Side-chain edits in a nanobody designed against an EfeO-type cupredoxin-like protein

The target was an EfeO-type cupredoxin-like domain-containing protein from unclassified candidate division Zixibacteria, with the sequence: MGANHPKEEEGIIMEPTTPKKTVAVVTDGESFTVAPGQVTMYAGDTVEFHNLTGQEMTIIFPEINIFGKNMVATAPDETVSLTIPEGFTKYGSYPYAVYFQSRRVFAHASMPIIIIYPRRD

The starting nanobody, numbered sequentially rather than by an antibody scheme, was: DVQLQASGGGSVQAGGSLRLSCVASQNLNIFASMGWYRQVPGSQRERVALITPETTEYAGSVEGRFTISRDNAKNSIYLQMNNLKPEDSAVYYCRASAWRLYWGQGTQVTVSS

Backbone model:
């Protein structure tokens, strides 16, 4: 049972706590799902991928420049943090894939997407 | 086709130091990350330290005592382990992440009181 009262912030307002985005990769035993399927990010933001599938997975980024990596393999229960460069300016939608080598399948569902917007500030 | 060779384990008294080395058969540039993991009999492997070109991460139990580093010219990563404790005793494995995970053979670290 999660606490419903978050720790009190000091009320310090700097733009400044960049919220961490989280993607869980899960399975029901038959198929694999990336949740959420879309993540909105700004330059400098970090996303965490949580491998909750019980098996090795590989995240595949066709556009290398959003995180500086094309492929990242992870173990069961592992979390990987990936950060968009601060100077990134090619805003738009960046599909990616999640592959499971032991099963030779991709995560099934809508194509997962990272959407990068300019910062409003 | 990636091979990792770990070495540098041994026996040491509590409070002592060891340095582990892991040599890859490929340039480190092909890896998204490398790291050190350890395992005691009957337990799952646990991550000890992780290194990317941009970052390092440590398990809380070793932070401040262990330092991971990499030397691209020698295709190697290292784990400097200072102020060793008996609970650090384990088989240590290096790992590389690319299109899949690659593991080295283990090297035994034994810390006596």
């Amino acid at each position: 049972m999660g606490a419903n009262h978050p720790k009190e912030e000091e009320g310090i307002i700097m733009e400044p706590t960049t919220p961490k985005k989280t993607v869980a990769v899960v399975t029901d035993g038959e198929s694999f799902t990336v949740a959420p399927g879309q993540v909105t990010m700004y330059a400098g933001d970090t996303v965490e991928f949580h491998n909750l599938t019980g098996q090795e997975m590989t995240i595949i980024f066709p556009e290398i420049n959003i995180f500086g990596k094309n492929m990242v393999a992870t173990a069961p229960d592992e979390t990987v943090s990936l950060t968009i460069p601060e100077g990134f300016t090619k805003y738009g939608s960046y599909p990616y894939a999640v592959y499971f080598q032991s099963r030779r399948v991709f995560a099934h569902a809508s194509m997962p997407i990272i959407i990068i917007y300019p910062r409003r500030d | 086709d990636v091979q990792l060779q770990a070495s540098g384990g041994g026996s040491v008294q509590a409070g002592g130091s060891l340095r582990l080395s892991c040599v890859a058969s490929q340039n480190l540039n092909i890896f998204a990350s490398m790291g050190w993991y350890r395992q005691v009999p009957g337990s799952q492997r646990e991550r000890v330290a992780l290194i990317t070109p941009e970052t390092t991460e440590y398990a809380g139990s070793v932070e401040g005592r262990f330092t991971i580093s990499r030397d691209n010219a020698k295709n190697s990563i290292y784990l400097q382990m200072n102020n060793l404790k008996p609970e650090d005793s384990a088989v240590y494995y290096c790992r590389a992440s690319a299109w899949r995970l690659y593991w080295g053979q283990g090297t035994q670290v034994t810390v006596s009181s």

All structures and outcomes described here were predicted by a model, and none was measured in an experiment.

The first round made the edit I30V in CDR1 of the binder, where the isoleucine had no lasting contact with the target. The variant was predicted to bind about as well as the starting design, which remained the parent sequence. Valine made no steady contact either, so the missing carbon probably mattered little to the interface.

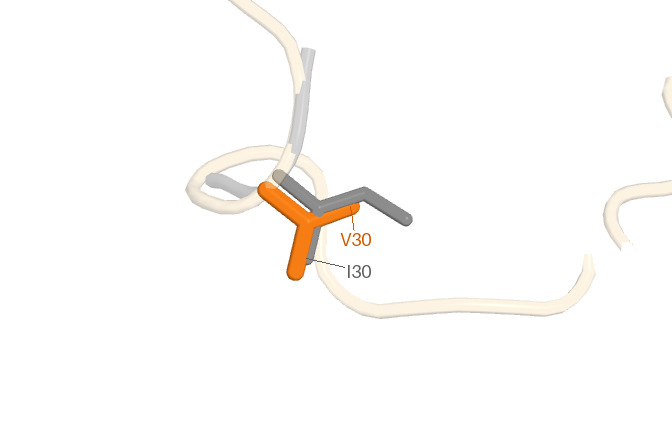
The I30V edit, with the old side chain in gray and the new one in orange; target residues, blue in close-ups, are too distant to be drawn here. The close-ups each come from a single predicted structure, whose polar contacts are dashed; some don't hold up in repeat predictions, and the text doesn't count them.

Round two introduced A32V, also in CDR1, at an alanine that rested against target K69 and V72. This edit was expected to hurt greatly and was dropped. The variant could not be placed on the target with confidence. Valine branches right beside the backbone, and there may have been no room for bulk at that point.

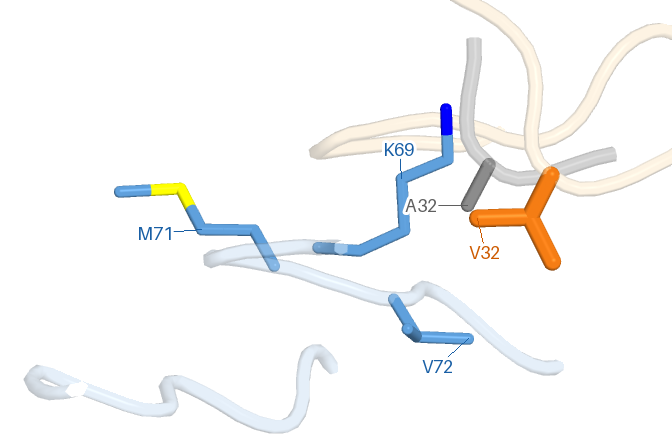
The A32V edit beside target K69, M71 and V72.

In round three, R95Y replaced a CDR3 arginine that formed a salt bridge with target E78. Predicted binding was far worse than for the parent sequence, and no reliable binding mode emerged. Tyrosine can donate a hydrogen bond but has no positive charge, so it was probably a poor partner for the glutamate.

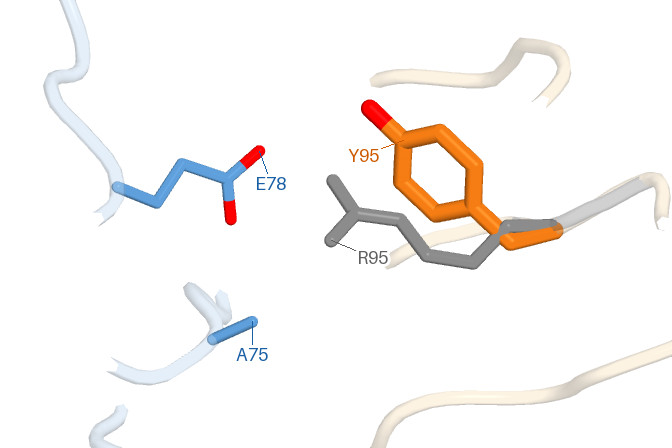
The R95Y variant laid onto the parent's pose, with target A75 and E78.

Round four tested L101N in CDR3. The leucine lay against target E56, A73, T74 and A75, and its backbone hydrogen-bonded to E56. The edit was predicted to destabilize the complex severely, and leucine was retained. The variant's position was uncertain, but a smaller, polar amide would plausibly cover this partly nonpolar patch less well.

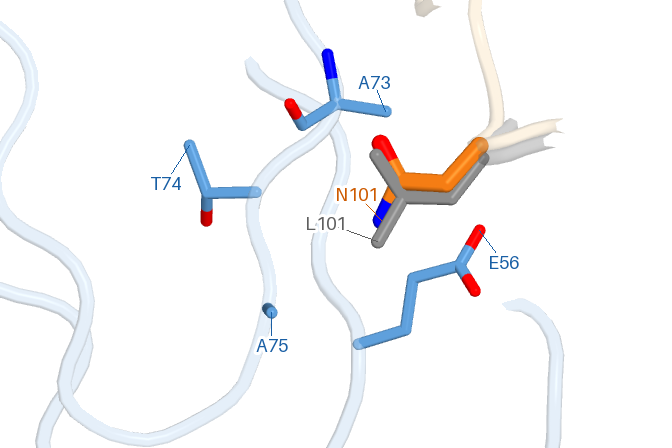
The L101N variant superposed on the parent's pose, with target E56, A73, T74 and A75.

The fifth round made R100V at the neighboring CDR3 position, where arginine only grazed target E56, A73 and Q101. The variant was predicted to bind far worse and was set aside. It had no dependable pose, and the arginine's sparse contacts did not explain so large a loss. One possibility is that a beta-branched residue altered the shape of the loop.

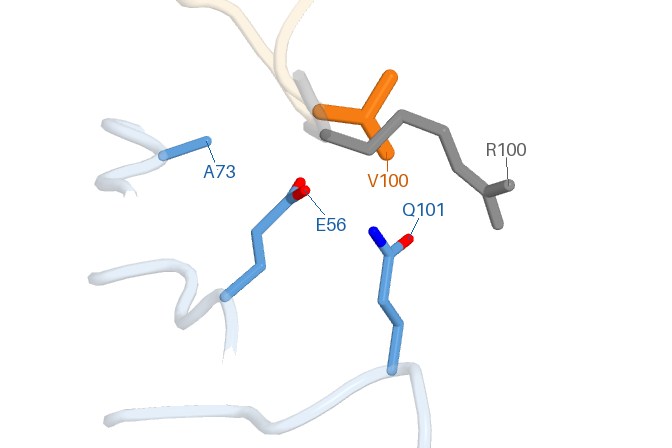
The R100V edit near target E56, A73 and Q101.

Round six exchanged one aromatic residue for another with W99Y. This CDR3 tryptophan sat against target M71, while its backbone hydrogen-bonded to target T58 and Q101. The exchange was expected to hurt badly, so tryptophan stayed. No trustworthy arrangement of the complex was found; the smaller, more polar ring may have failed to cover the surface around the methionine.

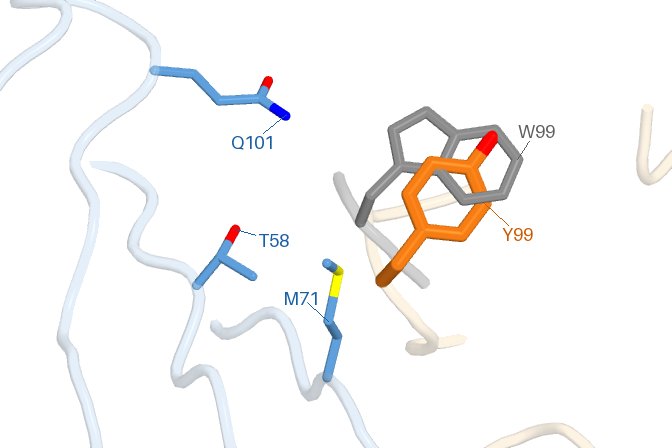
The W99Y edit with target T58, M71 and Q101.

Round seven returned to the binder's salt bridge with target E78 through R95K. The edit was predicted to destabilize the complex greatly and was not kept. The variant's contacts could not be assigned reliably. Since lysine preserved the charge, the position seemed to need something more, perhaps the reach of arginine or the hydrogen-bonding geometry of its flat guanidinium group.

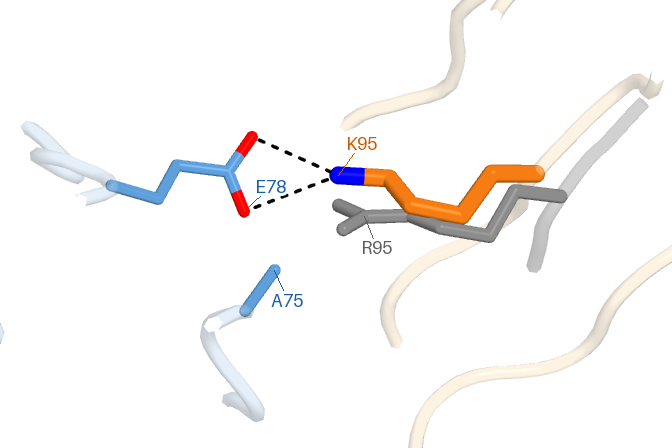
The R95K edit with target A75 and E78.

In round eight, P53W changed a CDR2 proline that lightly brushed target K69. The variant was predicted to bind worse, leaving the parent sequence unchanged. Its placement on the target was unresolved. A large indole may have been hard to accommodate there, and it offered no opposite charge to the lysine.

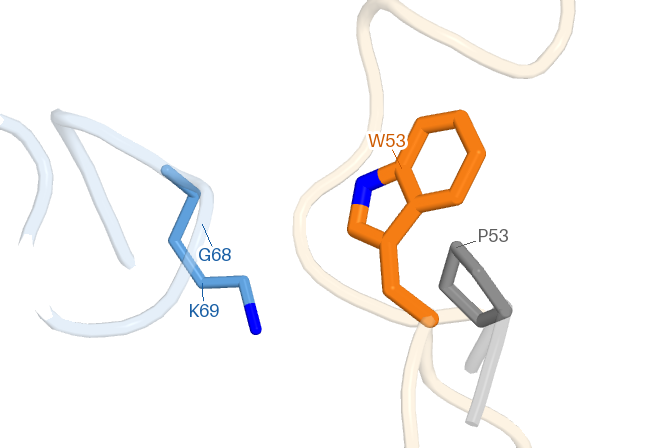
The P53W edit beside target G68 and K69.

Round nine tried R100K at the CDR3 arginine that skimmed target E56, A73 and Q101. Lysine was expected to hurt, though less than valine had, and it was discarded. Again the pose was uncertain and the contacts gave no explanation. Positive charge alone was apparently not what arginine contributed here.

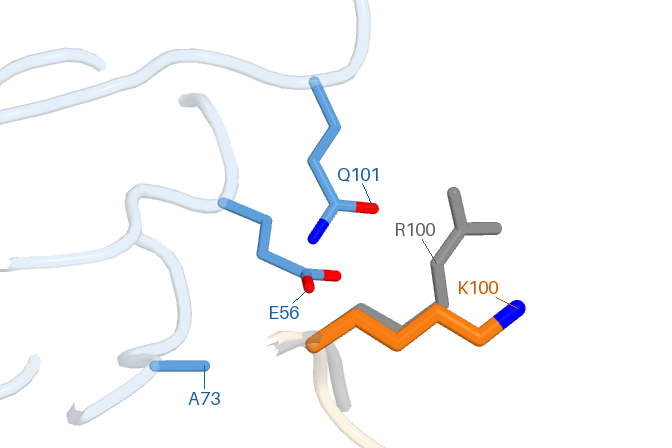
The R100K edit near target E56, A73 and Q101.

The tenth round introduced S97W in CDR3, where serine hydrogen-bonded to the backbone of target A73. Far worse binding was predicted, and serine was retained. The variant had no well-defined binding mode. Tryptophan removed the hydroxyl and probably also crowded a spot where the two chains approached closely.

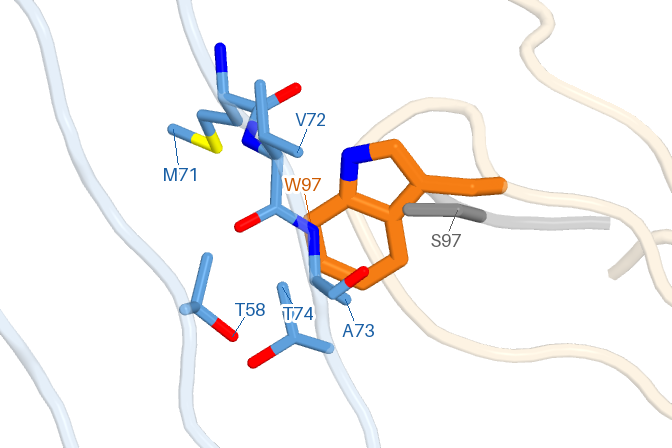
The S97W variant laid onto the parent's pose, with target T58, M71, V72, A73 and T74.

Round eleven made A98W one residue further along, at an alanine joined to target A73 by a hydrogen bond between their backbones. The edit was predicted to stabilize the complex, and this variant became the parent sequence. W98 kept the backbone bond but showed no new steady contact at this stage, so the contacts did not account for the gain. The indole lay near target M71 and may have shielded some nonpolar surface there.

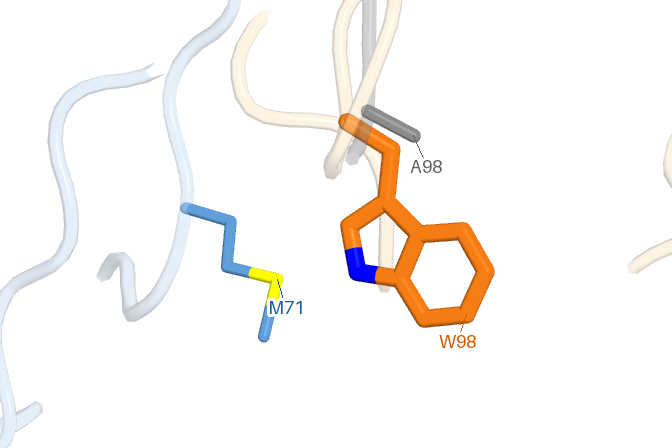
The A98W edit beside target M71.

Round twelve added A32Y to the parent sequence carrying W98, replacing the CDR1 alanine that touched target K69 and V72. The result was predicted to bind far better and was carried forward. Y32 lay against target V72, V80 and L82 and hydrogen-bonded to the backbone of S81. Elsewhere, the backbones of binder N29 and F31 gained hydrogen bonds to target K69, while binder E54 traded its salt bridge with K69 for a hydrogen bond to target T83. Unlike valine, tyrosine is unbranched at its beta carbon and carries its bulk further out, which probably let it reach this hydrophobic strand surface. The rearrangement around K69 may also have contributed.

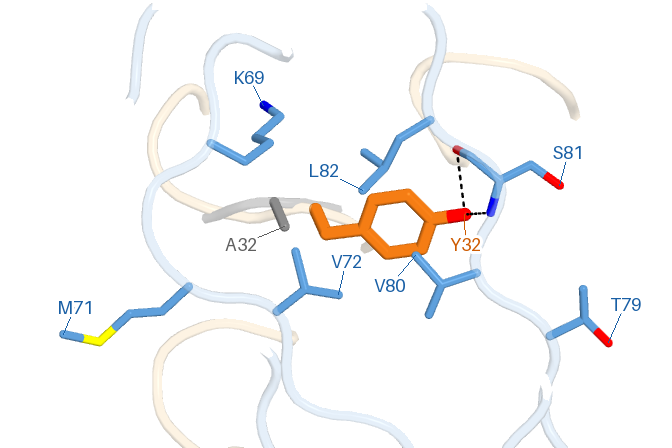
The A32Y edit with target K69, M71, V72, T79, V80, S81 and L82.

In round thirteen, L101I put an isomer in place of the CDR3 leucine that covered target E56, A73, T74 and A75. A large destabilization of the complex was predicted, and the edit was rejected. The variant could not be positioned reliably. With size and hydrophobicity nearly unchanged, the likely cause was shape: isoleucine branches closer to the backbone, which at this position had bonded to target E56.

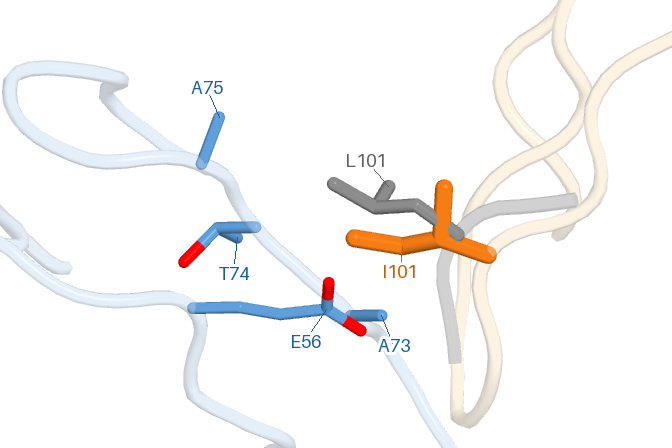
The L101I variant superposed on the parent's pose, with target E56, A73, T74 and A75.

Round fourteen tested R100Y, at an arginine that by then made glancing contact with target E56, T58, A73 and Q101. Predicted binding was essentially unchanged, and the parent sequence kept arginine. Y100 leaned against target Q101. A charge thus appeared dispensable, and the flat group shared by arginine and tyrosine may have mattered more. Valine and lysine had been tested before W98 and Y32 were present, however, so the comparison was imperfect.

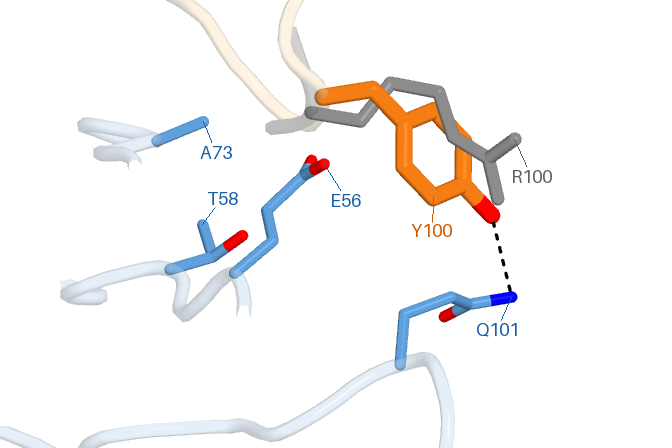
The R100Y edit with target E56, T58, A73 and Q101.

The fifteenth round made S97N at the CDR3 serine bonded to the backbone of target A73. This edit was expected to hurt severely and was not adopted. Asparagine preserved the bond and also pressed against A73, but hydrogen bonds were lost from binder F31 to target K69, from binder E54 to target T83, and from binder W99 to target Q101. Even a modestly larger residue seemed to shift the binder, consistent with the crowding inferred for tryptophan.

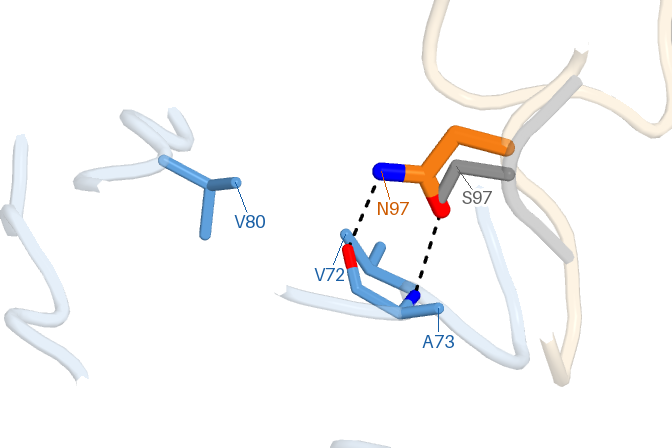
The S97N edit with target V72, A73 and V80.

Round sixteen introduced P53D at the CDR2 proline that scarcely reached target K69. Aspartate was expected to help, and the variant became the new parent sequence. D53 formed a salt bridge with K69, while the hydrogen bond from binder E54 to target T83 disappeared. The short acidic side chain probably gave the lysine the charged partner it had lost in round twelve, a role that neither proline nor tryptophan could fill.

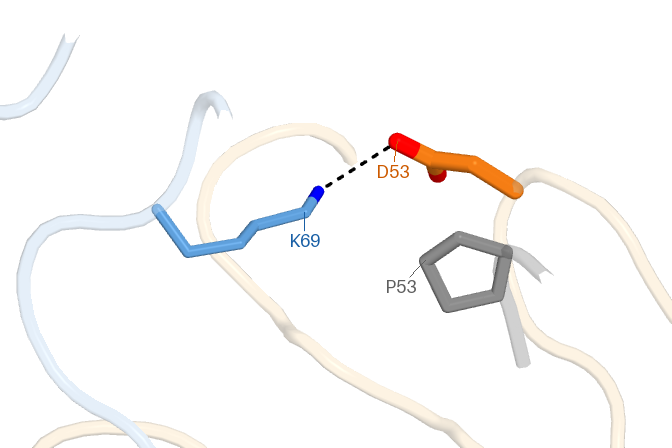
The P53D edit beside target K69.

In round seventeen, Y32R replaced the CDR1 tyrosine that lay on target V72, V80 and L82 and bonded to the backbone of S81. The variant was predicted to bind worse, so tyrosine stayed. Arginine kept the bond to S81 and touched target K69, V72 and L82, but no longer V80. It evidently had the reach, yet probably matched the hydrophobic surface less well than a ring, and it brought a positive charge close to the lysine.

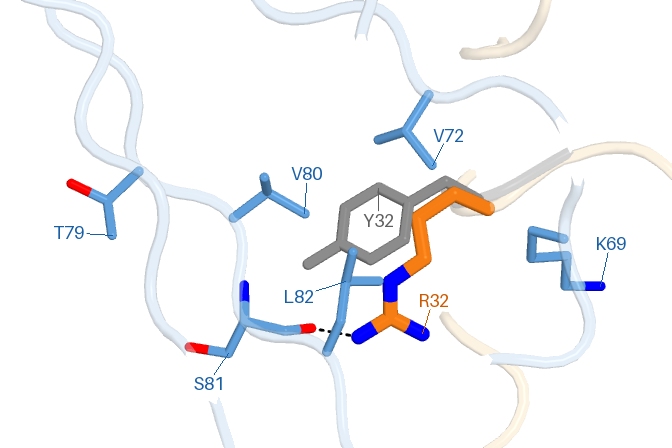
The Y32R edit with target K69, V72, T79, V80, S81 and L82.

The best design overall was A32Y+P53D+A98W, which had a confidently modelled interface and was predicted to bind far better than the starting nanobody. Its sequence was: DVQLQASGGGSVQAGGSLRLSCVASQNLNIFYSMGWYRQVPGSQRERVALITDETTEYAGSVEGRFTISRDNAKNSIYLQMNNLKPEDSAVYYCRASWWRLYWGQGTQVTVSS

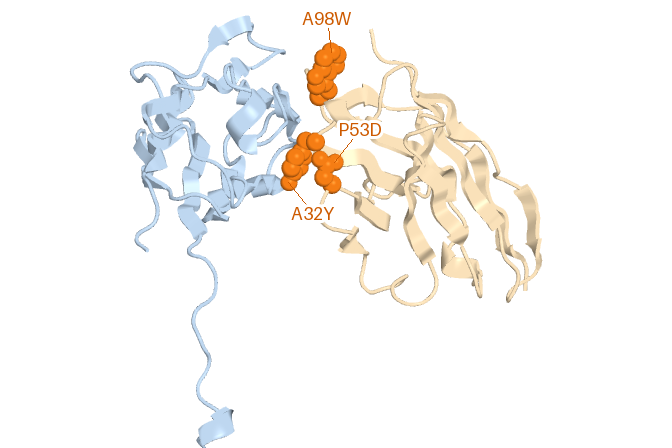
The whole final complex, with the target in pale blue, the binder in pale orange and the side chains changed by A32Y+P53D+A98W as orange spheres.

Taken together, the predictions favored a binder whose CDR3 fitted closely around target M71 to A75, held by backbone hydrogen bonds and side chains of particular shapes. Position 97 called for a small hydrogen-bonding serine, and position 101 for leucine. Position 99 called for tryptophan, which in the final complex lay against target T58, I60, M71, Y99 and Q101. Tryptophan was also favored at position 98, where it ultimately touched target M71 and hydrogen-bonded to N70. Arginine was preferred at position 95 opposite target E78, which in the final model also formed a salt bridge with the binder's framework R47.

Outside CDR3, the predictions favored tyrosine at position 32, able both to cover target V72, V80 and L82 and to bond to the backbone of S81, and aspartate at position 53 to pair with target K69. Binder position 30 tolerated valine, and position 100 tolerated tyrosine but not lysine. The predictions argued against beta-branched residues at positions 32, 100 and 101, added bulk at 97, tryptophan at 53 and a polar amide at 101. They also cautioned against trusting chemical similarity within CDR3, where R95K, W99Y and L101I were each expected to hurt greatly.